Q: The target is an archaeal leucine-rich repeat domain-containing protein, possibly just one domain of it: MEDLTTLQSLDPRKVPISDLSPLTNLKNLRRLTIEKTKATDISSLTNLKNLEYLDLEDTAVTDFSPLQELTALQRIDLEGTSISVLSPLKGLQDLERITLRETPISKEDEILQGLKQRGVKVRI

The starting design is an 82-residue minibinder: GPYSYEVIDPNKPYEDAIAMLPIEDDGEPRFLLKVKDPNGEEKYYVFRNGFFLLATEEEVERYSEYFARFEAKMNGEEEDDQ

The predicted pose of the binder on its target:
């Protein structure tokens, strides 16, 4: 049980922006934005099985494979990220919308075309 | 006082939960969390020193606008790209 007066003796001035571990146990989380932060590692998100909306706009994430575990995702904003391979998104059956502006993804990408055929709204 | 003693129960089945990491607040980024219980009551929490602590009234006033902006972004992303 935590006491706020004890927090003064343990007062680190910052939680690093790229450290998402505070979210690991929020299993009922439905929406998350970390846009425009220096976040690089999203592996802490893999337990968020109820997450429906994820905003990664302008983050520094390079490994997007954790997204494949987030099976409730309906909307993902990846604008301005370095995502170059869409395979983590292929199995996300509830996906409704994805934003890929300012990414290296080609409009001709085979996985992207498959998502469009499933009815996913794509902003590229 | 400056701090709340109430810590969120992360296993509680909230009706809705939204988290954000705003770009800047007083120069130190903090995770913010808004939850809605099944009775429709909304509470705000701020991550400090390893815990999500119930936000003070002043923190709710300061941070509710961040959540409003994010919620507006979510609602405004229904554009047709065709």
């Amino acid at each position: 049980m935590e006491d706020l007066t004890t927090l003064q003796s343990l007062d680190p001035r910052k939680v690093p922006i790229s450290d998402l571990s505070p979210l690991t146990n929020l299993k009922n989380l439905r929406r998350l934005t970390i846009e425009k932060t220096k976040a690089t590692d999203i592996s802490s998100l893999t337990n968020l099985k109820n997450l429906e909306y994820l905003d990664l706009e302008d983050t520094a994430v390079t490994d997007f494979s954790p997204l494949q575990e987030l099976t409730a995702l309906q909307r993902i904003d990846l604008e301005g990220t370095s995502i170059s391979v869409l395979s983590p998104l292929k199995g996300l059956q509830d996906l409704e919308r994805i934003t890929l502006r300012e990414t290296p993804i080609s409009k001709e990408d085979e996985i992207l075309q498959g998502l469009k055929q499933r009815g996913v709204k794509v902003r590229i | 006082g400056p701090y709340s003693y109430e810590v969120i129960d992360p296993n509680k089945p909230y009706e809705d939960a939204i988290a954000m990491l705003p770009i800047e607040d007083d120069g130190e980024p903090r995770f913010l969390l808004k939850v809605k219980d099944p009775n429709g009551e909304e509470k705000y929490y701020v991550f400090r020193n390893g815990f999500f602590l119930l936000a003070t009234e002043e923190e709710v006033e300061r941070y509710s606008e961040y959540f409003a902006r994010f919620e507006a972004k979510m609602n405004g992303e229904e554009e047709d790209d065709q």

How does it sit?

A: The binder's first strand pairs with the target backbone from Arg30 to Thr33. Hydrophobic side chains from its other strands cover target Leu20, Pro22, Leu23 and Leu26, while its helix crosses target Tyr53 and the charged residues nearby. All structures and binding changes here come from a computer model, with none measured.

Q: Does changing binder Pro10 to Gln and Ala19 to Lys hurt or help predicted binding?

A: It hurts. Lys19, in the pairing strand, forms a salt bridge with target Glu35 but loses alanine's backbone hydrogen bonds to target Arg31 and Thr33. Gln10, in a loop, adds contact with target Leu26. The binder shifts, and the disrupted pairing probably outweighs these additions. The starting design remains the parent sequence, the best so far, on which the next changes are made.

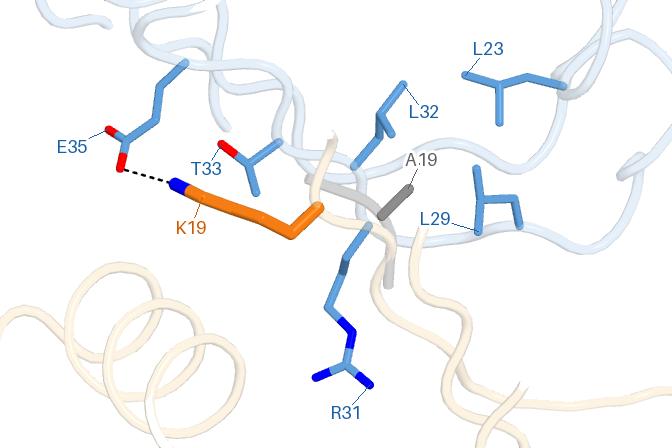
Ala19 to Lys near target Arg31, Thr33 and Glu35, with the old side chain gray, the new one orange and target residues blue. Here and below, any dashes link polar atoms that lie close in one sampled model; the text follows the consensus of the predictions, so the two can differ.

Q: Do Ile18 to Leu, Lys73 to Arg and Glu78 to Ile damage binding?

A: They do; predicted binding suffers badly, and the model finds no reliable placement for the binder. In the parent, Ile18 rests against target Arg31. On the helix, Lys73 pairs with target Glu35, Asp55, Glu57 and Asp77, and Glu78 with target Arg75. Isoleucine cannot form that last salt bridge, but any of the changes could be responsible.

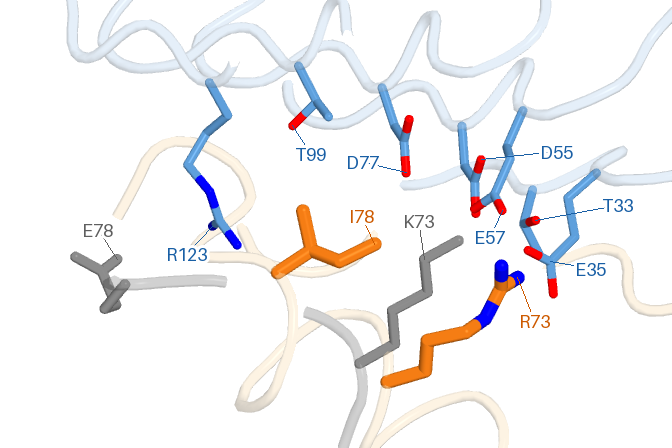
Lys73 to Arg and Glu78 to Ile, overlaid on the earlier pose, with target Glu35, Asp55, Glu57 and Asp77.

Q: Is the design with Phe51 to Glu, Glu78 to Arg and Asp81 to Tyr a gain, a loss or neutral?

A: Neutral, by prediction, so the parent stays. Binder positions 51 and 81 make no lasting target contact before or after. Arg78 gives up the salt bridge to target Arg75, and binder Glu77 loses hydrogen bonds, so those links seem dispensable in this design.

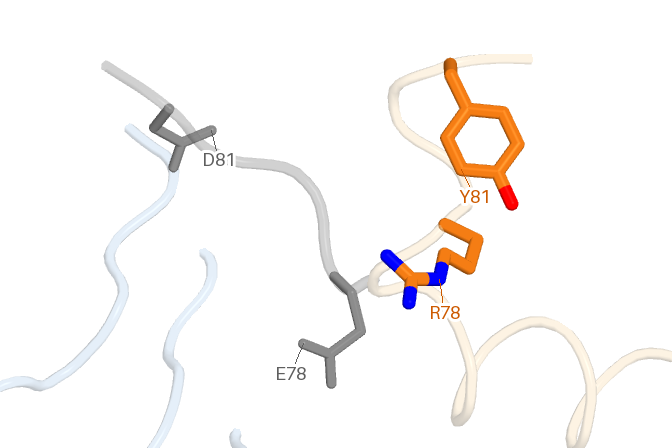
Asp81 to Tyr and Glu78 to Arg, with the old binder overlaid on the new pose and no target residue close enough to draw.

Q: Do Met20 to Phe and Leu53 to Lys leave binding better or worse than in the parent sequence?

A: Worse, the model predicts. Met20, in the pairing strand, lies against target Thr33, which Phe20 only grazes, and binder Ile23 leaves target Lys36. A rigid ring may fit less well than flexible methionine. Binder position 53 has no stable target contact either way, though it could affect the fold.

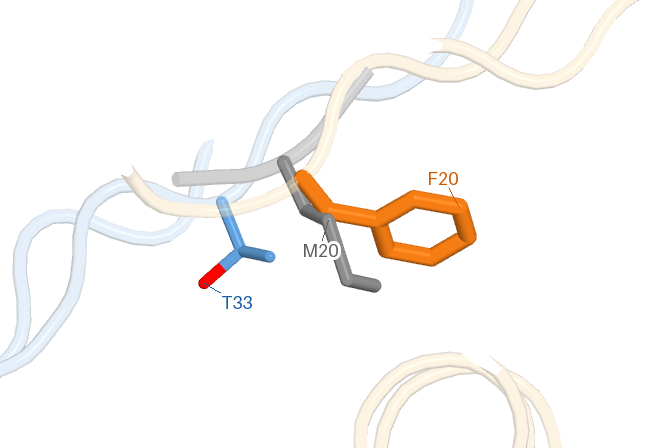
Met20 to Phe beside target Thr33.

Q: Would Ala17 to Met count as an affinity-maturing change?

A: Yes, it raises predicted affinity. Met17 keeps alanine's backbone hydrogen bonds to target Arg30 and Arg31 and its contact with target Leu29, while also reaching target Asn28. The longer side chain probably covers more surface without disturbing the pairing. This design becomes the parent sequence.

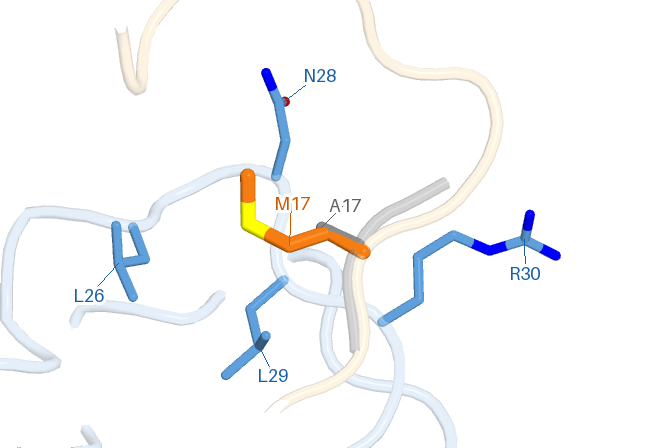
Ala17 to Met among target Leu26, Asn28, Leu29 and Arg30.

Q: Does Phe70 to Trp hurt or help?

A: It hurts predicted binding greatly. From the helix, Phe70 sits against target Leu32, Thr33 and Tyr53. Tryptophan keeps Thr33 and Tyr53 but trades Leu32 for Arg31. Its double ring may be too large to settle in the same place.

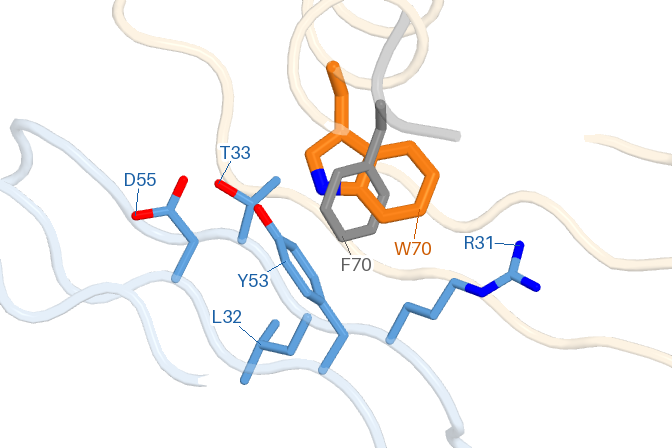
Phe70 to Trp with target Arg31, Leu32, Thr33 and Tyr53.

Q: Do Asn11 to Asp and Asp80 to Glu damage binding?

A: They don't; predicted binding improves. Loop position 11 only brushes target Asn28 in either form. Near the helix end, Asp80 pairs with target Arg123, whereas the longer Glu80 also reaches target Arg97 and Arg101. That extra reach is the likelier explanation, though the changes come together. Both enter the parent sequence.

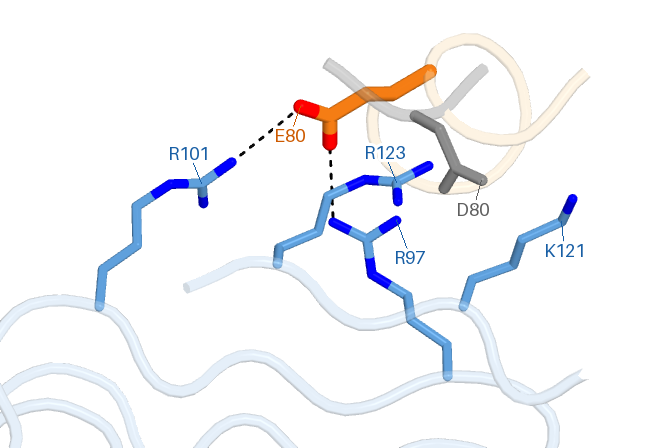
Asp80 to Glu near target Arg97, Arg101 and Arg123.

Q: How would you label Phe70 to Tyr: gain, loss or neutral?

A: A large predicted loss. Tyr70 hydrogen-bonds to the backbone of target Leu32 but gives up the parent's packing against target Arg31 and Leu32. Binder Glu77 also loses its hold on target Tyr53. Together with the tryptophan result, this suggests a snug site with little tolerance for a larger or more polar ring.

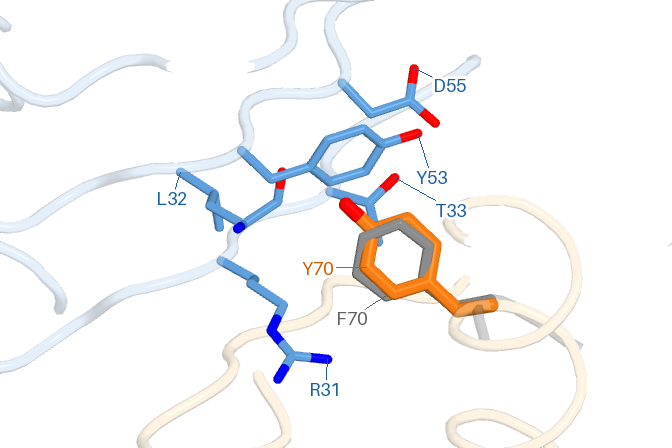
Phe70 to Tyr with target Arg31, Leu32, Thr33 and Tyr53.

Q: Is binding better or worse with Phe31 to Arg, Glu77 to Arg and Asp81 to Glu?

A: Far worse, as modelled. Phe31, on the second strand, covers target Leu20, Pro22 and Leu23, but arginine retains only Pro22. Binder Arg77 loses glutamate's salt bridges to target Arg75 and Arg97, which would tend to repel it. Asp81 pairs with target Arg97 and Arg123 in the current parent, yet Glu81 makes no lasting contact. Both hydrophobic and charged contacts suffer, so the cause may be shared.

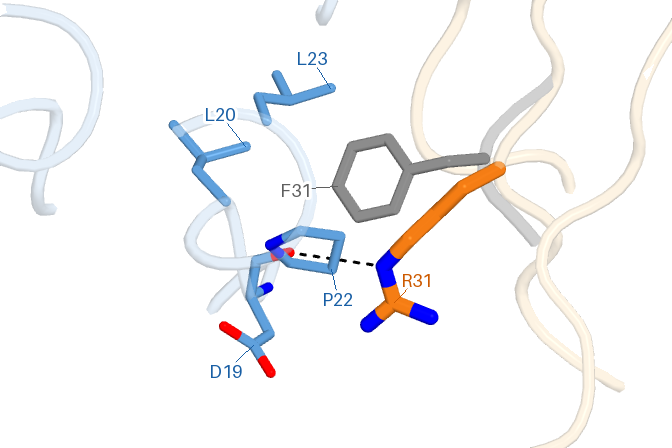
Phe31 to Arg beside target Leu20, Pro22 and Leu23.

Q: Would Asp16 to Tyr, Phe47 to Ile and Glu80 to Ser mature affinity?

A: No, they sharply erode predicted affinity. Tyr16, in the pairing strand, loses the salt bridge to target Arg31, and Ser80 loses those to the target's arginine cluster. Ile47, on the third strand, still meets target Pro22. The binder shifts, and its Met17 loses a backbone bond to target Arg31. Removing acids that face a basic surface is a plausible cause.

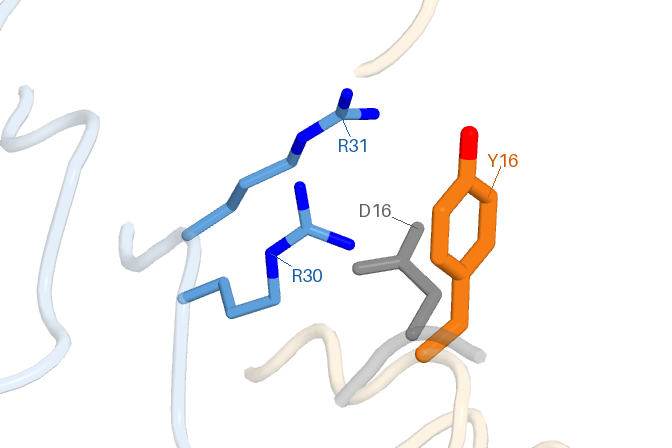
Asp16 to Tyr near target Arg30 and Arg31.

Q: Does Glu28 to Val hurt or help?

A: Neither, in the prediction, and the parent is kept. Glu28, on the second strand, only skims target Arg13, and valine makes no persistent contact. A few contacts move elsewhere, but this position appears peripheral.

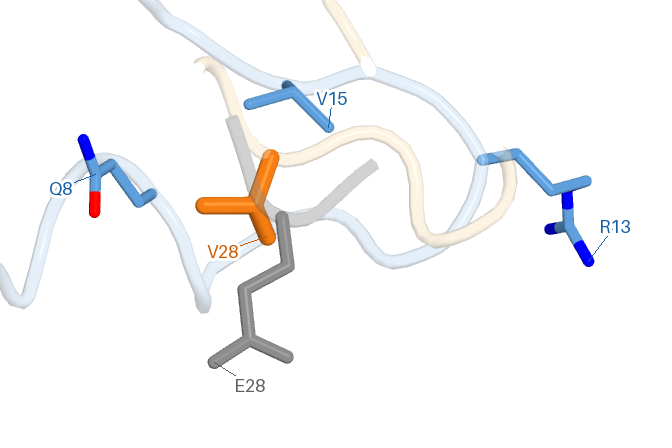
Glu28 to Val near target Gln8, Arg13 and Val15.

Q: Does Pro10 to Gln on its own damage binding?

A: It does; predicted binding suffers. In this parent, the backbone of Pro10 hydrogen-bonds to target Asn28. Gln10 loses that bond and leans on target Leu26 instead. Proline's rigidity may hold the loop in a useful shape. This change could therefore have contributed to the earlier loss alongside Ala19 to Lys.

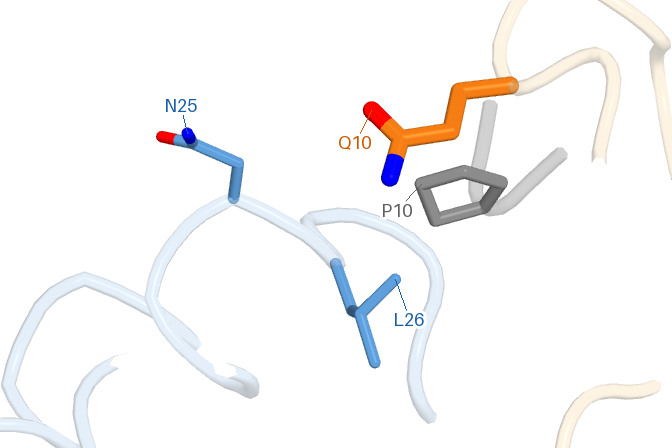
Pro10 to Gln beside target Asn25 and Leu26.

Q: Are Pro22 to Ile, Glu24 to Asp and Pro29 to Glu together a gain, a loss or neutral?

A: A predicted gain. Binder positions 22 and 24, on the first strand, have no steady hold on the target before or after. Glu29 exchanges proline's packing on target Ile17 for glancing contacts with target Ile17, Ser18, Thr37 and Lys38. The contacts don't clearly explain the gain, though replacing prolines may let the strands settle better. All three changes join the parent sequence.

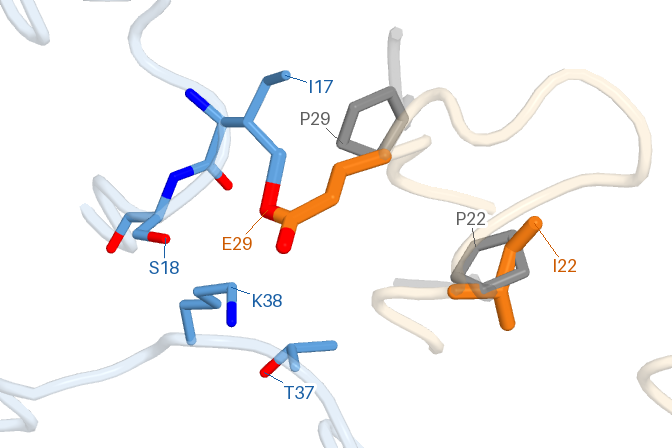
Pro29 to Glu and Pro22 to Ile, with target Ile17, Ser18, Thr37 and Lys38.

Q: Do Met20 to Phe, Phe31 to Leu and Asp81 to Phe leave binding better or worse than the parent's?

A: Predicted binding is worse. Phe20 keeps contact with target Thr33, but the smaller Leu31 no longer reaches target Leu20. Phe81 cannot form aspartate's salt bridges to target Arg97 and Arg123. Binder Phe70 also slips off target Arg31, Leu32 and Tyr53, so there are several possible causes.

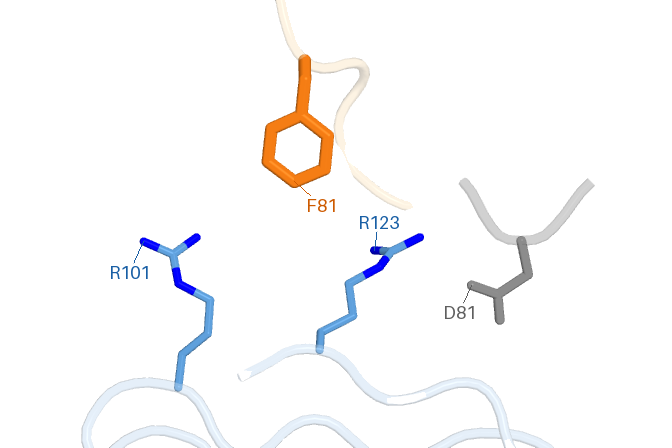
Asp81 to Phe near target Arg101 and Arg123, with the old binder overlaid on the new pose.

Q: Would Phe52 to Ile and Glu80 to Gln be affinity-maturing?

A: No, predicted affinity falls. On the fourth strand, Ile52 keeps target Leu26 but loses the ring's contact with target Pro22. Gln80 has glutamate's length without its charge, and a hydrogen bond to target Arg123 replaces the salt bridges. Either loss could matter.

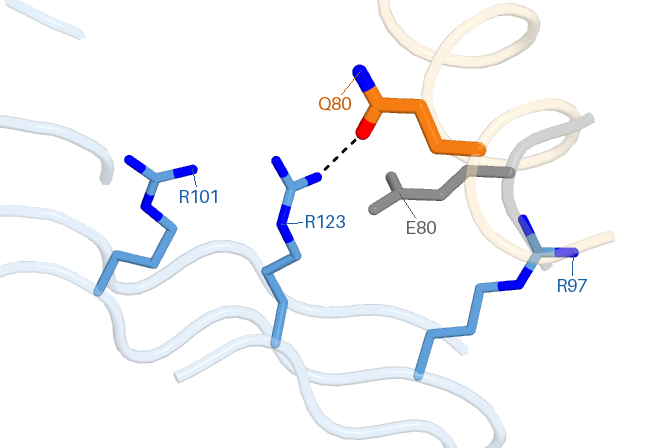
Glu80 to Gln near target Arg97, Arg101 and Arg123.

Q: Do Leu21 to Met, Phe47 to Met and Glu78 to His hurt or help?

A: They hurt badly, according to the model. Met21 keeps its backbone pairing and adds contacts with target Ser18 and Leu20, while Met47 still meets target Pro22. His78 loses the salt bridge to target Arg75, but a design that lost it earlier came out neutral. The contacts leave the size of this drop unexplained.

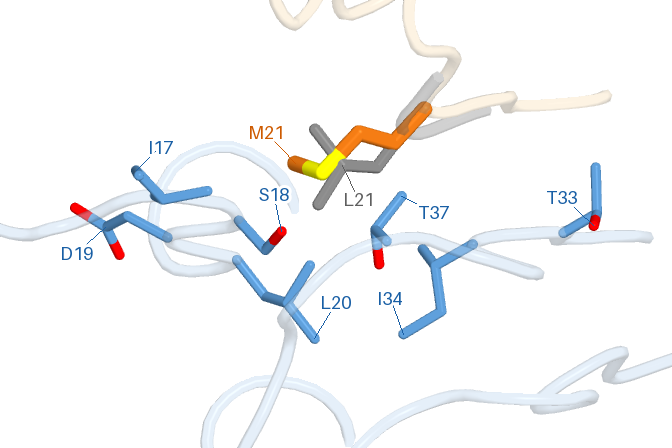
Leu21 to Met among target Ser18, Leu20, Ile34 and Thr37.

Q: Do Ala19 to Tyr and Met74 to Tyr damage binding?

A: They do, and the predicted loss is large. Tyr19 keeps its backbone bonds and extends beyond target Leu29 to Leu23, Leu26 and Leu32. On the helix, Tyr74 adds packing and a hydrogen bond with target Arg75. However, binder Phe31 loses target Leu20 and Leu23, and binder Phe70 loses target Leu32. The new rings may crowd out well-placed ones.

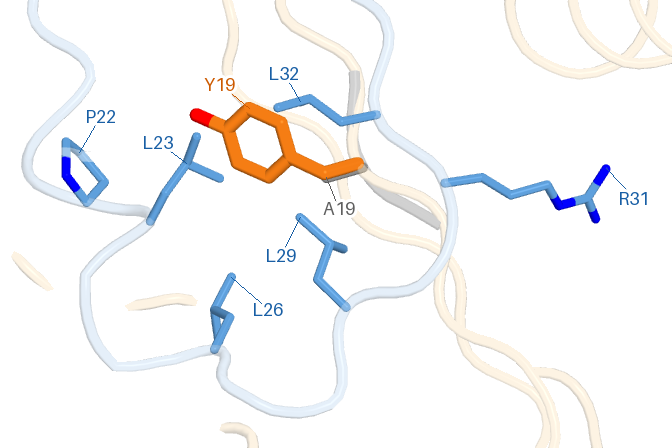
Ala19 to Tyr among target Leu23, Leu26, Leu29 and Leu32.

Q: Is the design with Met20 to Phe, Phe31 to Asn and Glu80 to Leu a gain, a loss or neutral?

A: A large loss in predicted binding. Small, polar Asn31 holds only Pro22 of the target's hydrophobic patch, and Leu80 cannot pair with the target's arginines. Phe20 still meets target Thr33, but binder Phe70 again leaves target Arg31, Leu32 and Tyr53. Both designs showing that same slip carry Phe20, which suggests crowding without isolating it.

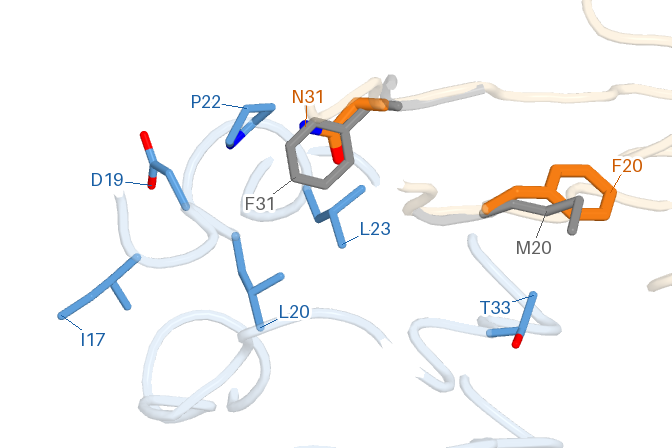
Phe31 to Asn and Met20 to Phe, with target Leu20, Pro22, Leu23 and Thr33.

Q: Which design is best overall?

A: The one combining Ala17 to Met, Asn11 to Asp, Asp80 to Glu, Pro22 to Ile, Glu24 to Asp and Pro29 to Glu. It is predicted to bind far better than the starting design, and the model is confident in its interface. Its sequence is: GPYSYEVIDPDKPYEDMIAMLIIDDDGEERFLLKVKDPNGEEKYYVFRNGFFLLATEEEVERYSEYFARFEAKMNGEEEEDQ

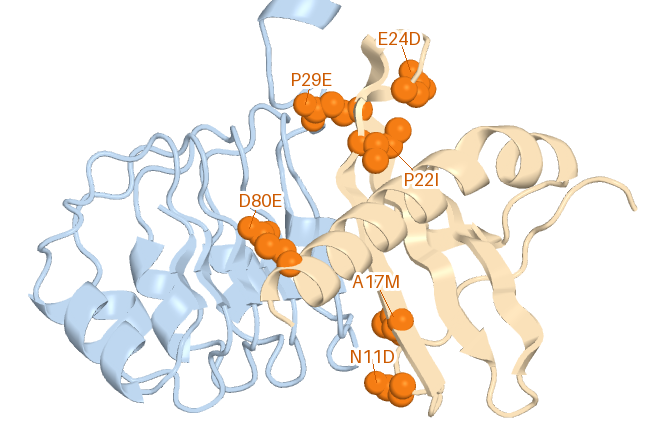
The whole final complex, with the target pale blue, the binder pale orange and side chains that differ from the start as orange spheres.

Q: What does this target want from a binder?

A: The predictions favor a strand paired with target Arg30 to Thr33, with methionine at binder position 17 and a preceding loop that keeps Pro10. They favor phenylalanine at binder position 70, where both tyrosine and tryptophan cost heavily.

With less certainty, since these positions change only in combination, they favor small Ala19, flexible Met20, and Phe31, Phe47 and Phe52 over the hydrophobic patch around target Pro22. The better designs also match charges: binder Asp16 faces target Arg31, binder Lys73 faces the acidic cluster, and binder Glu77, Glu80 and Asp81 face the arginine-rich surface around target Arg97.

The predictions argue against disturbing the strand pairing, putting polar residues on the hydrophobic patch, neutralizing Glu80, or adding bulk that gains new contacts by displacing established ones.